User: The target is a ferredoxin from Pseudomonadota: MYVILSSKPGQFRTELVEGLVAVEAYDYLFYGRRTAHFVIAEIAHPVKVKVVEEFGEDVDAASRPAPTINYVPSKFLEQFDTLQGARDALTRLATFGSMDITLAKRDVHARDWRAND

The starting antibody Fv is: VH: EVQLQESGPSLVKPSQTLSLTCSVTGDSLSILAGSWIRKFPGNKLEYMGYIKLSGSAGYHPSLKSRISITRDTSKNQHYLQLSSVTTEDTATYYCANVILQYWGEGTLVTVSA VL: DIVLTQSPATLSVTPGDSVSLSCRASQSVSDYLHWYQQKSHESPRLLIKYVSTRESGIPSRFSGSGSGTDFTLSINSVETEDFGMYFCQQDYDELDTFGGGTKLEIK

This is the structural model for those sequences.
Amino acid sequence: MYVILSSKPGQFRTELVEGLVAVEAYDYLFYGRRTAHFVIAEIAHPVKVKVVEEFGEDVDAASRPAPTINYVPSKFLEQFDTLQGARDALTRLATFGSMDITLAKRDVHARDWRAND
Amino acid sequence: EVQLQESGPSLVKPSQTLSLTCSVTGDSLSILAGSWIRKFPGNKLEYMGYIKLSGSAGYHPSLKSRISITRDTSKNQHYLQLSSVTTEDTATYYCANVILQYWGEGTLVTVSA
Amino acid sequence: DIVLTQSPATLSVTPGDSVSLSCRASQSVSDYLHWYQQKSHESPRLLIKYVSTRESGIPSRFSGSGSGTDFTLSINSVETEDFGMYFCQQDYDELDTFGGGTKLEIK
């Protein structure tokens, strides 16, 4: 069983938790700019994933509130029986429409991804 | 500030389709797709279903043949359609995020001839 | 469906009393058990998430306990603003369910 963990820079990040094994990672590039980050992870049993609020670059760090943290049951994540099924789902995102959209594969060993700064 | 607001008709005739819209403002947690809940007369709550970011939905088994939940991420909205309604579908309808942390104000829908 | 059975159906109390509300699940829901308050003409309000974690802004007189199938919401020294309906909810299996509710009313 595989799930896709989605993150959007300046909005939220979804963190790996115990019980998930990251397999592949991708940046979703819209006209060369990263607008999302995806991690395909193997899951053996239900978990709660950690979803952390992120603020955009134009929000002053001194004036922003503490980020909200939500624990979201894994049943609300996209789930696939096979790794190829998960890859196919991401590929469909990249081929939709006539816009300049690219999925760029990333090193999964860097498990603590960050928004660009 | 997160705000959810239901909109749609307050009166629907039996056998018609009930259609509601949930509009979300202030919430950047678009990965937390939407859900619909209703409260019957007598204070009983029923979780109707949810929709994921991909457009995949999960439904209450008793509603599965008549319910459709869809979304438009560009408008930050999700939608409820309940077909073949009867007077037993008279309830206050709420939208919420999938972890039920933020709820709309609710909208009373009456099914009456 | 996982059935959540709340008891009692009604609690009549005087402000200052301490009370406990019960929620029993038909099968284990692990710690995926949450508590809501709903006052007349209002939307449900999340009080306690994951058995015992208070939502931001919830007074410390509210607390939760339990595990697996048996859960309790405790209100220490009930205040007049606490009267209303209380629901438990689980999101463990494919579809969320709610308990039938406990009405907390003034004696």

Where does it sit?

Model: Its modelled site centres on the target's N70 to E78, which runs from a strand into a helix containing K75 and F76, with F12 and K48 on other strands. Antibody residues carry HC or LC for heavy or light chain, numbered sequentially along each, and unprefixed residues are the target's. All structures and outcomes come from computation, not experiment.

User: HC S28, in CDR-H1, only grazes Q11 and F12. What does HC S28L do?

Model: It ranks far higher and becomes the working design. Leucine packs against Q11, F12 and target E53, while HC L29 gains N70 and V72, and HC I31 gains K8. The larger nonpolar side chain probably covers surface that serine leaves open.

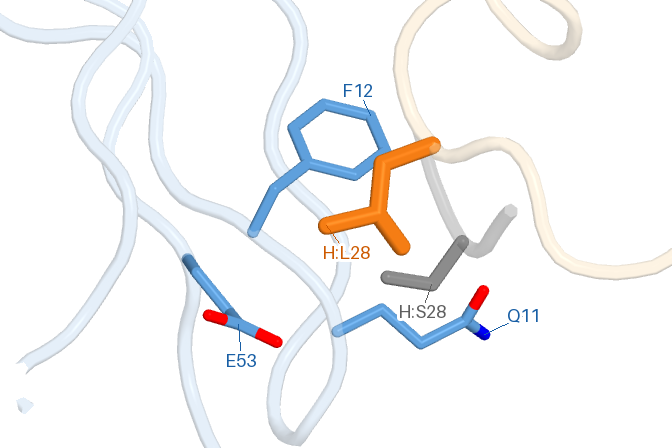
HC S28L, with the old side chain gray, the new one orange, and target Q11, F12 and E53 blue. Dashes in these pictures mark polar contacts in a single prediction; the discussion ignores those that don't recur across predictions.

User: And HC V98P, where the CDR-H3 valine rests against F76?

Model: This variant ranks lower, so valine stays. Proline still meets F76, but despite gains elsewhere, CDR-H1 loses contacts with target K8, V51 and E53. Its constrained backbone may shift the neighbouring loops.

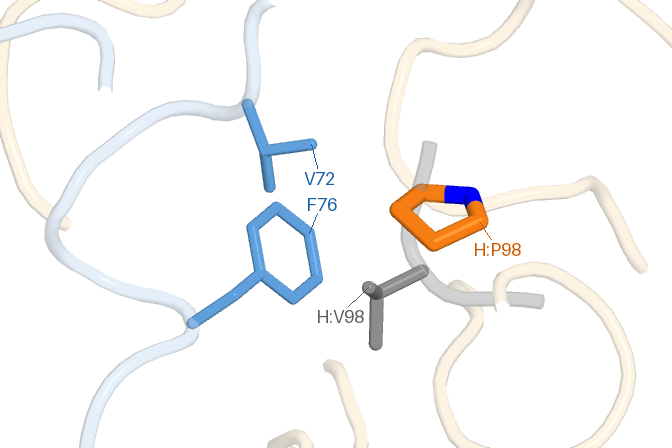
HC V98P beside target V72 and F76.

User: HC I31 touches K8 and F12, and LC D96 forms a salt bridge with K75. How about HC I31L + LC D96W?

Model: The pair ranks far lower, with no reliable pose to inspect. Replacing the lysine's charge partner with a bulky ring is a plausible cause, but neither substitution is isolated.

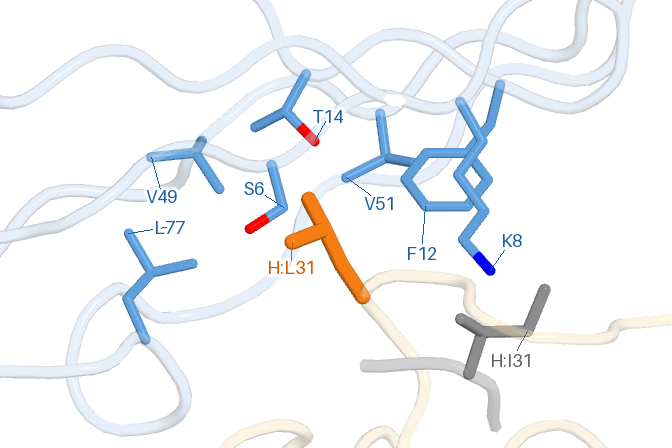
HC I31L overlaid on the earlier design's pose, near target K8, F12 and V51.

User: In CDR-H2, HC K52 hydrogen-bonds to the K75 and L77 backbone, and HC L53's backbone bonds to E78. What of HC K52R + HC L53E?

Model: It ranks higher, and both carry forward. Arginine keeps the lysine's bonds, glutamate forms a salt bridge with K8, and HC S30 and HC S56 gain bonds to K8 and E78 respectively. Better polar pairing may outweigh some lost CDR-H1 packing.

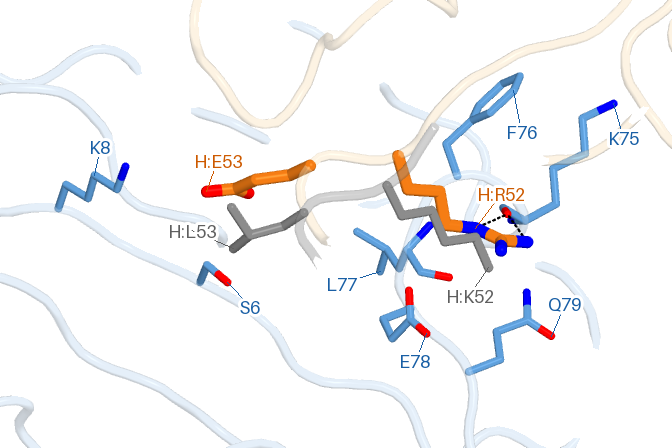
HC K52R + HC L53E with target K8, K75, L77 and E78.

User: What about HC A33M + HC G58K + LC V51A + LC D93P? Only LC D93 has a steady contact, from its backbone to K75.

Model: The combination ranks higher and is now the working design. Proline lies against P46, methionine brushes F76, and the other two make no lasting contact. HC L28 also settles against K8, Q11 and F12. Added packing may explain the gain, though no single substitution can be credited.

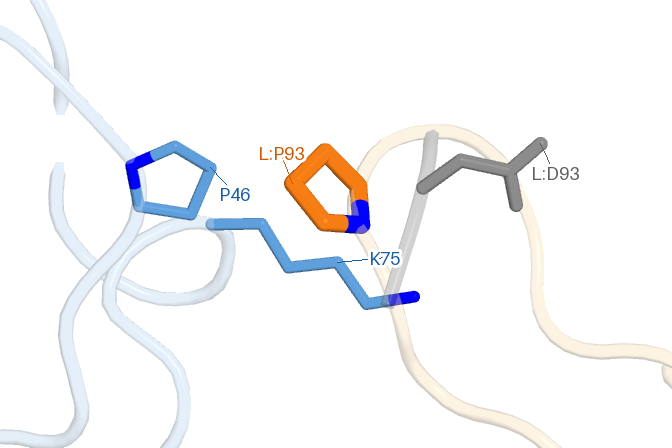
LC D93P near target P46 and K75.

User: HC R52 bonds to the K75 and L77 backbone, and LC E94's backbone bonds to K75. How does HC R52K + LC E94K fare?

Model: It ranks about level, leaving the working design unchanged. HC K52 keeps the L77 bond and LC K94 keeps its K75 bond. That contact uses the antibody's backbone, which may be why the charge reversal is tolerated.

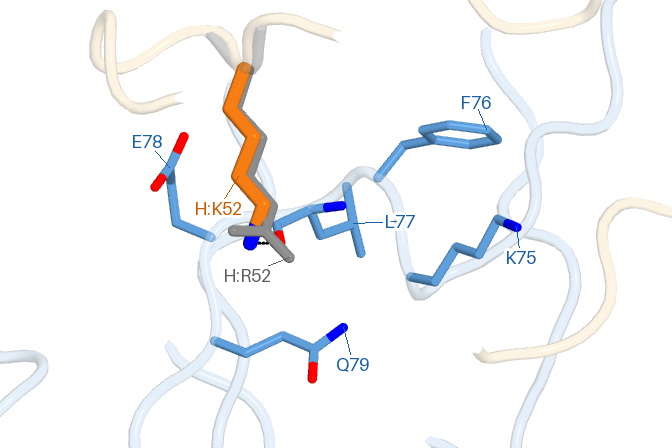
HC R52K alongside target K75 through Q79.

User: LC Y50 lies against K48 and Y71 and bonds to the Y71 backbone, while LC D96 pairs with K75. What follows from LC Y50G + LC D96S?

Model: A far lower rank. Glycine scarcely reaches K48, serine scarcely reaches K75, and HC R52 loses its L77 bond. Losing the ring, the charge or both could be responsible.

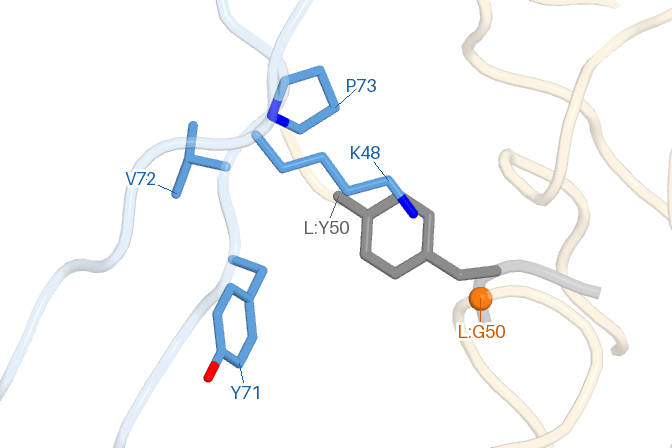
LC Y50G facing target K48, Y71 and P73.

User: And LC Y50I alone, at that same contact with K48 and Y71?

Model: That also ranks far lower. Isoleucine retains K48 but loses Y71, and HC R52 loses its L77 bond and E78 packing. Nonpolar bulk apparently cannot replace tyrosine's reach and hydroxyl.

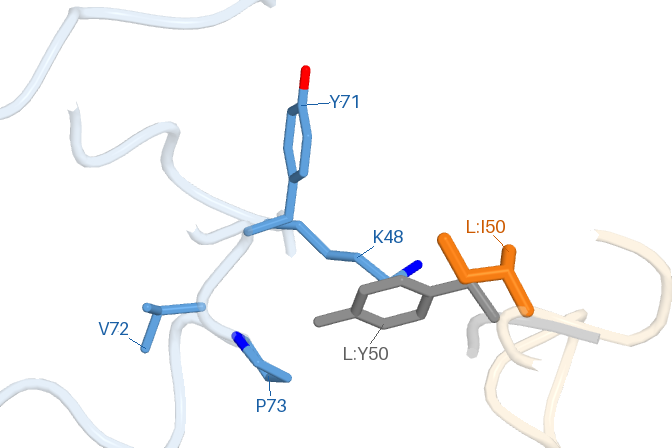
LC Y50I facing target K48, Y71 and P73.

User: HC L28 covers K8, Q11 and F12, HC V98 meets F76, LC D31 pairs with K48, and LC Y92's backbone bonds to K75. What about HC L28K + HC V98I + LC D31W + LC Y92R?

Model: Together they rank far lower. HC I98 and LC R92 preserve their contacts, but tryptophan abandons K48, HC K28 loses K8, and HC R52 loses its bonds to the target backbone. The missing salt bridge and added positive charge near target lysines are possible causes.

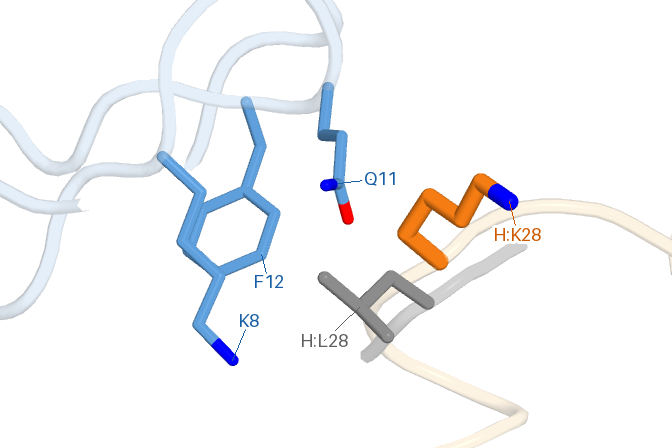
HC L28K beside target K8, Q11 and F12.

User: Take HC L28S + HC R52Y + LC A51T + LC P93D. The leucine covers the F12 patch, arginine bonds to the target backbone, alanine has no steady contact, and proline touches P46.

Model: This ranks lower. Serine bonds to Q11 but loses K8, and tyrosine packs along F76 to E78 without arginine's bonds. Threonine stays out of contact. LC D93 trades P46 for a backbone bond to K75, while its neighbours lose theirs. The cost may be spread over several positions.

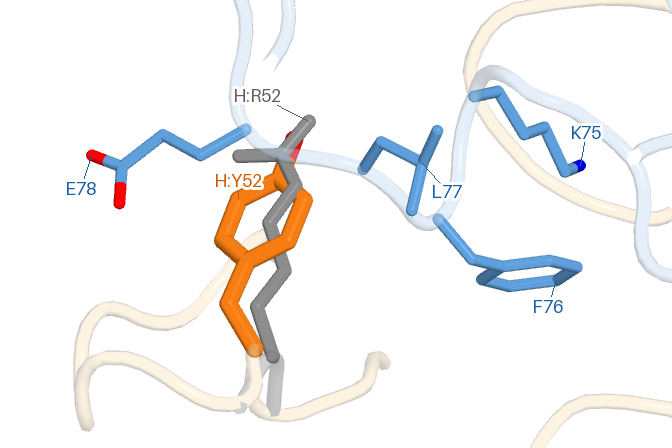
HC R52Y alongside target K75 through E78.

User: HC E53 now bonds to S6, HC I99 touches N70 and V72, and HC L28 and HC V98 meet F12 and F76 respectively. How does HC L28S + HC E53L + HC V98P + HC I99L do?

Model: It ranks far lower, and the pose moves. Serine only skims Q11, HC L53 reaches F12 and F76, proline keeps F76, and HC L99 slides to K48, Y71 and P73. The LC D31 salt bridge breaks, so the new contacts seem to come at the expense of established ones.

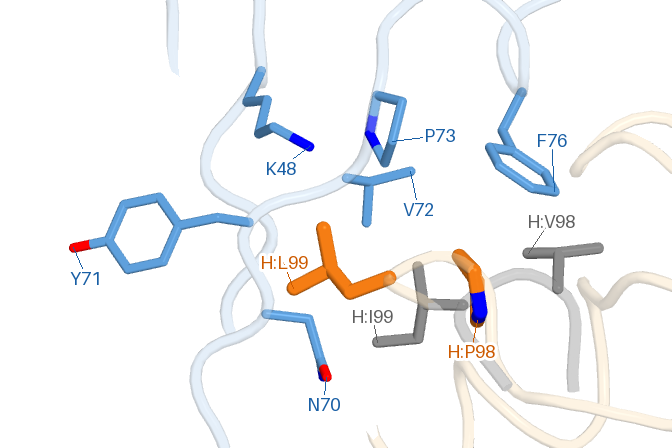
HC V98P + HC I99L among target K48, N70 through P73, and F76.

User: What about LC Y92F, where the backbone bonds to K75?

Model: The rank is essentially unchanged, and tyrosine stays. Phenylalanine makes the same backbone bond, suggesting that this hydroxyl contributes little.

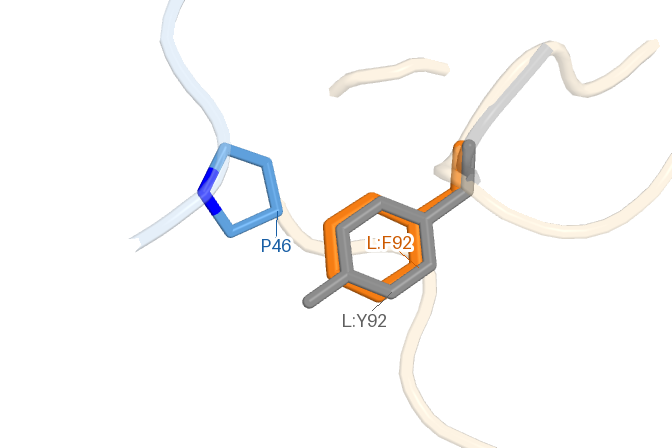
LC Y92F near target P46.

User: HC L29 touches F12, HC R52 bonds to K75 and L77, LC D31 pairs with K48, and LC Y50 bonds to Y71. What of HC L29V + HC R52K + LC D31S + LC Y50F?

Model: This set ranks far lower. Valine and phenylalanine preserve the packing and lysine still touches E78, but all those hydrogen bonds and the salt bridge disappear. Since HC R52K is tolerated in another variant, the light-chain losses are plausible causes, though HC L29V may contribute.

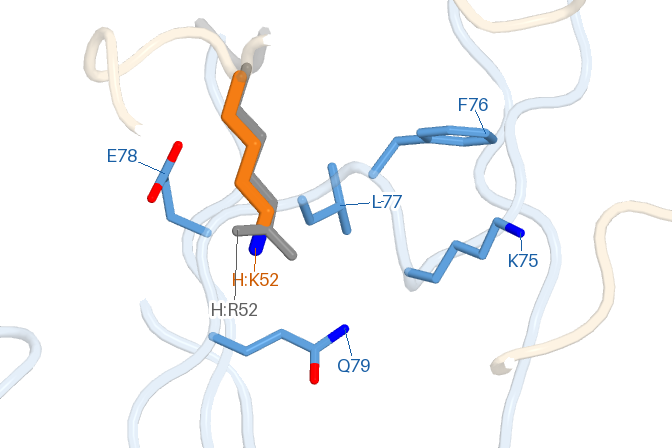
HC R52K beside target K75, L77 and E78.

User: And HC L29F + LC D31M + LC Y32E + LC Y92T? LC Y32 rests on K48 and P73, and the others contact F12, K48 and K75 respectively.

Model: It ranks far lower, and its placement is too uncertain for contacts to explain why. Removing two partners of K48 at once could matter.

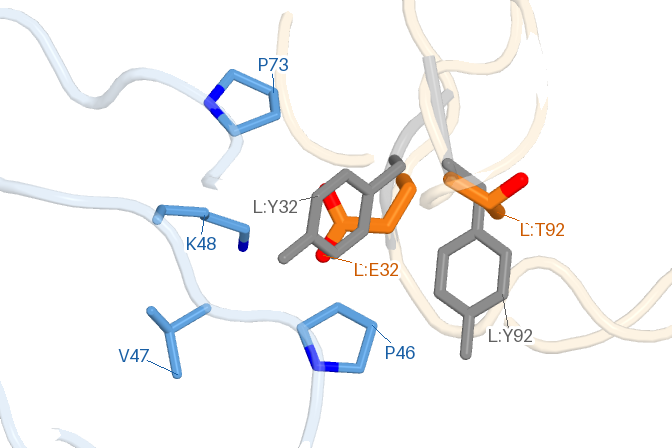
LC Y32E + LC Y92T overlaid on the earlier design's pose, near target P46, K48 and P73.

User: HC Y50 bonds to the K75 backbone and, like HC V98, touches F76. HC S56 bonds to E78, and LC P93 meets P46. How about HC Y50W + HC S56T + HC V98M + LC P93T?

Model: The variant ranks far lower. Tryptophan keeps F76 without the K75 bond, HC T56 hardly reaches E78, methionine adds V72, and LC T93 swaps P46 for a backbone bond to K75. HC R52 gains an E78 salt bridge but loses K75 and F76. Larger side chains may crowd this region.

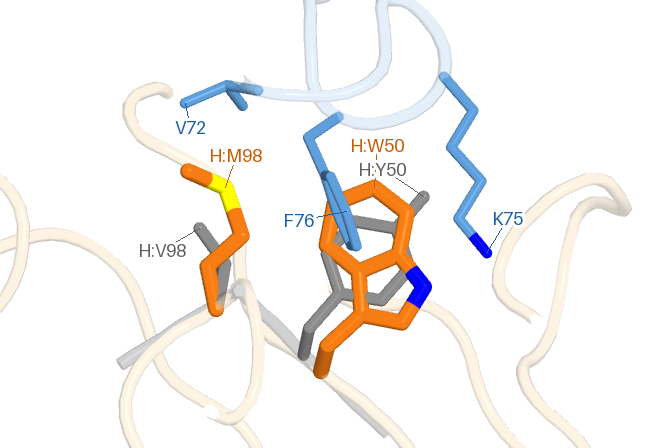
HC Y50W + HC V98M around target V72, K75 and F76.

User: Which design ranks highest overall?

Model: The one carrying HC S28L + HC A33M + HC K52R + HC L53E + HC G58K + LC V51A + LC D93P. It ranks far higher than the start, with a confidently predicted interface: VH: EVQLQESGPSLVKPSQTLSLTCSVTGDLLSILMGSWIRKFPGNKLEYMGYIRESGSAKYHPSLKSRISITRDTSKNQHYLQLSSVTTEDTATYYCANVILQYWGEGTLVTVSA VL: DIVLTQSPATLSVTPGDSVSLSCRASQSVSDYLHWYQQKSHESPRLLIKYASTRESGIPSRFSGSGSGTDFTLSINSVETEDFGMYFCQQDYPELDTFGGGTKLEIK

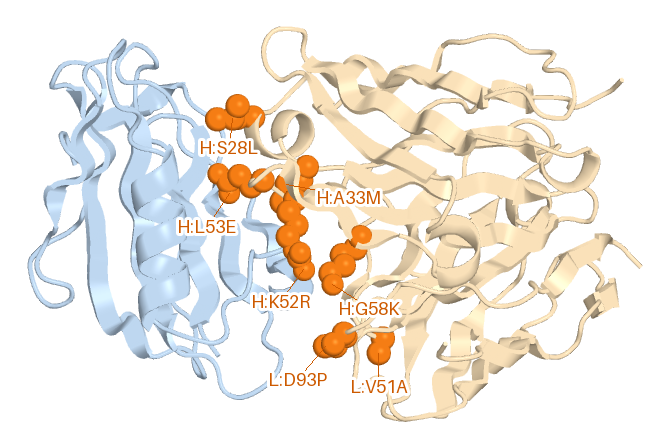
The final complex, with the target pale blue, the binder pale orange and changed side chains as orange spheres.

User: What does this target want from a binder?

Model: The predictions favor nonpolar packing bordered by polar partners. Leucine at HC 28, against F12, is the clearest single gain. HC L29 shares that patch, HC V98 meets F76, and HC I99 covers N70 and V72. Tyrosine at LC 50 supplies both packing and a bond to Y71.

Evidence from combined substitutions supports aspartates at LC 31 and LC 96 for K48 and K75, tyrosines at LC 32 and HC 50, arginine or lysine at HC 52, and glutamate at HC 53. CDR-H2 serines bond to E78, while CDR-L3 holds K75 largely through its backbone and tolerates some side-chain variation.

The predictions disfavor replacing LC Y50, putting proline at HC 98, and combinations that remove either light-chain salt bridge or add bulk at HC 50 and HC 98.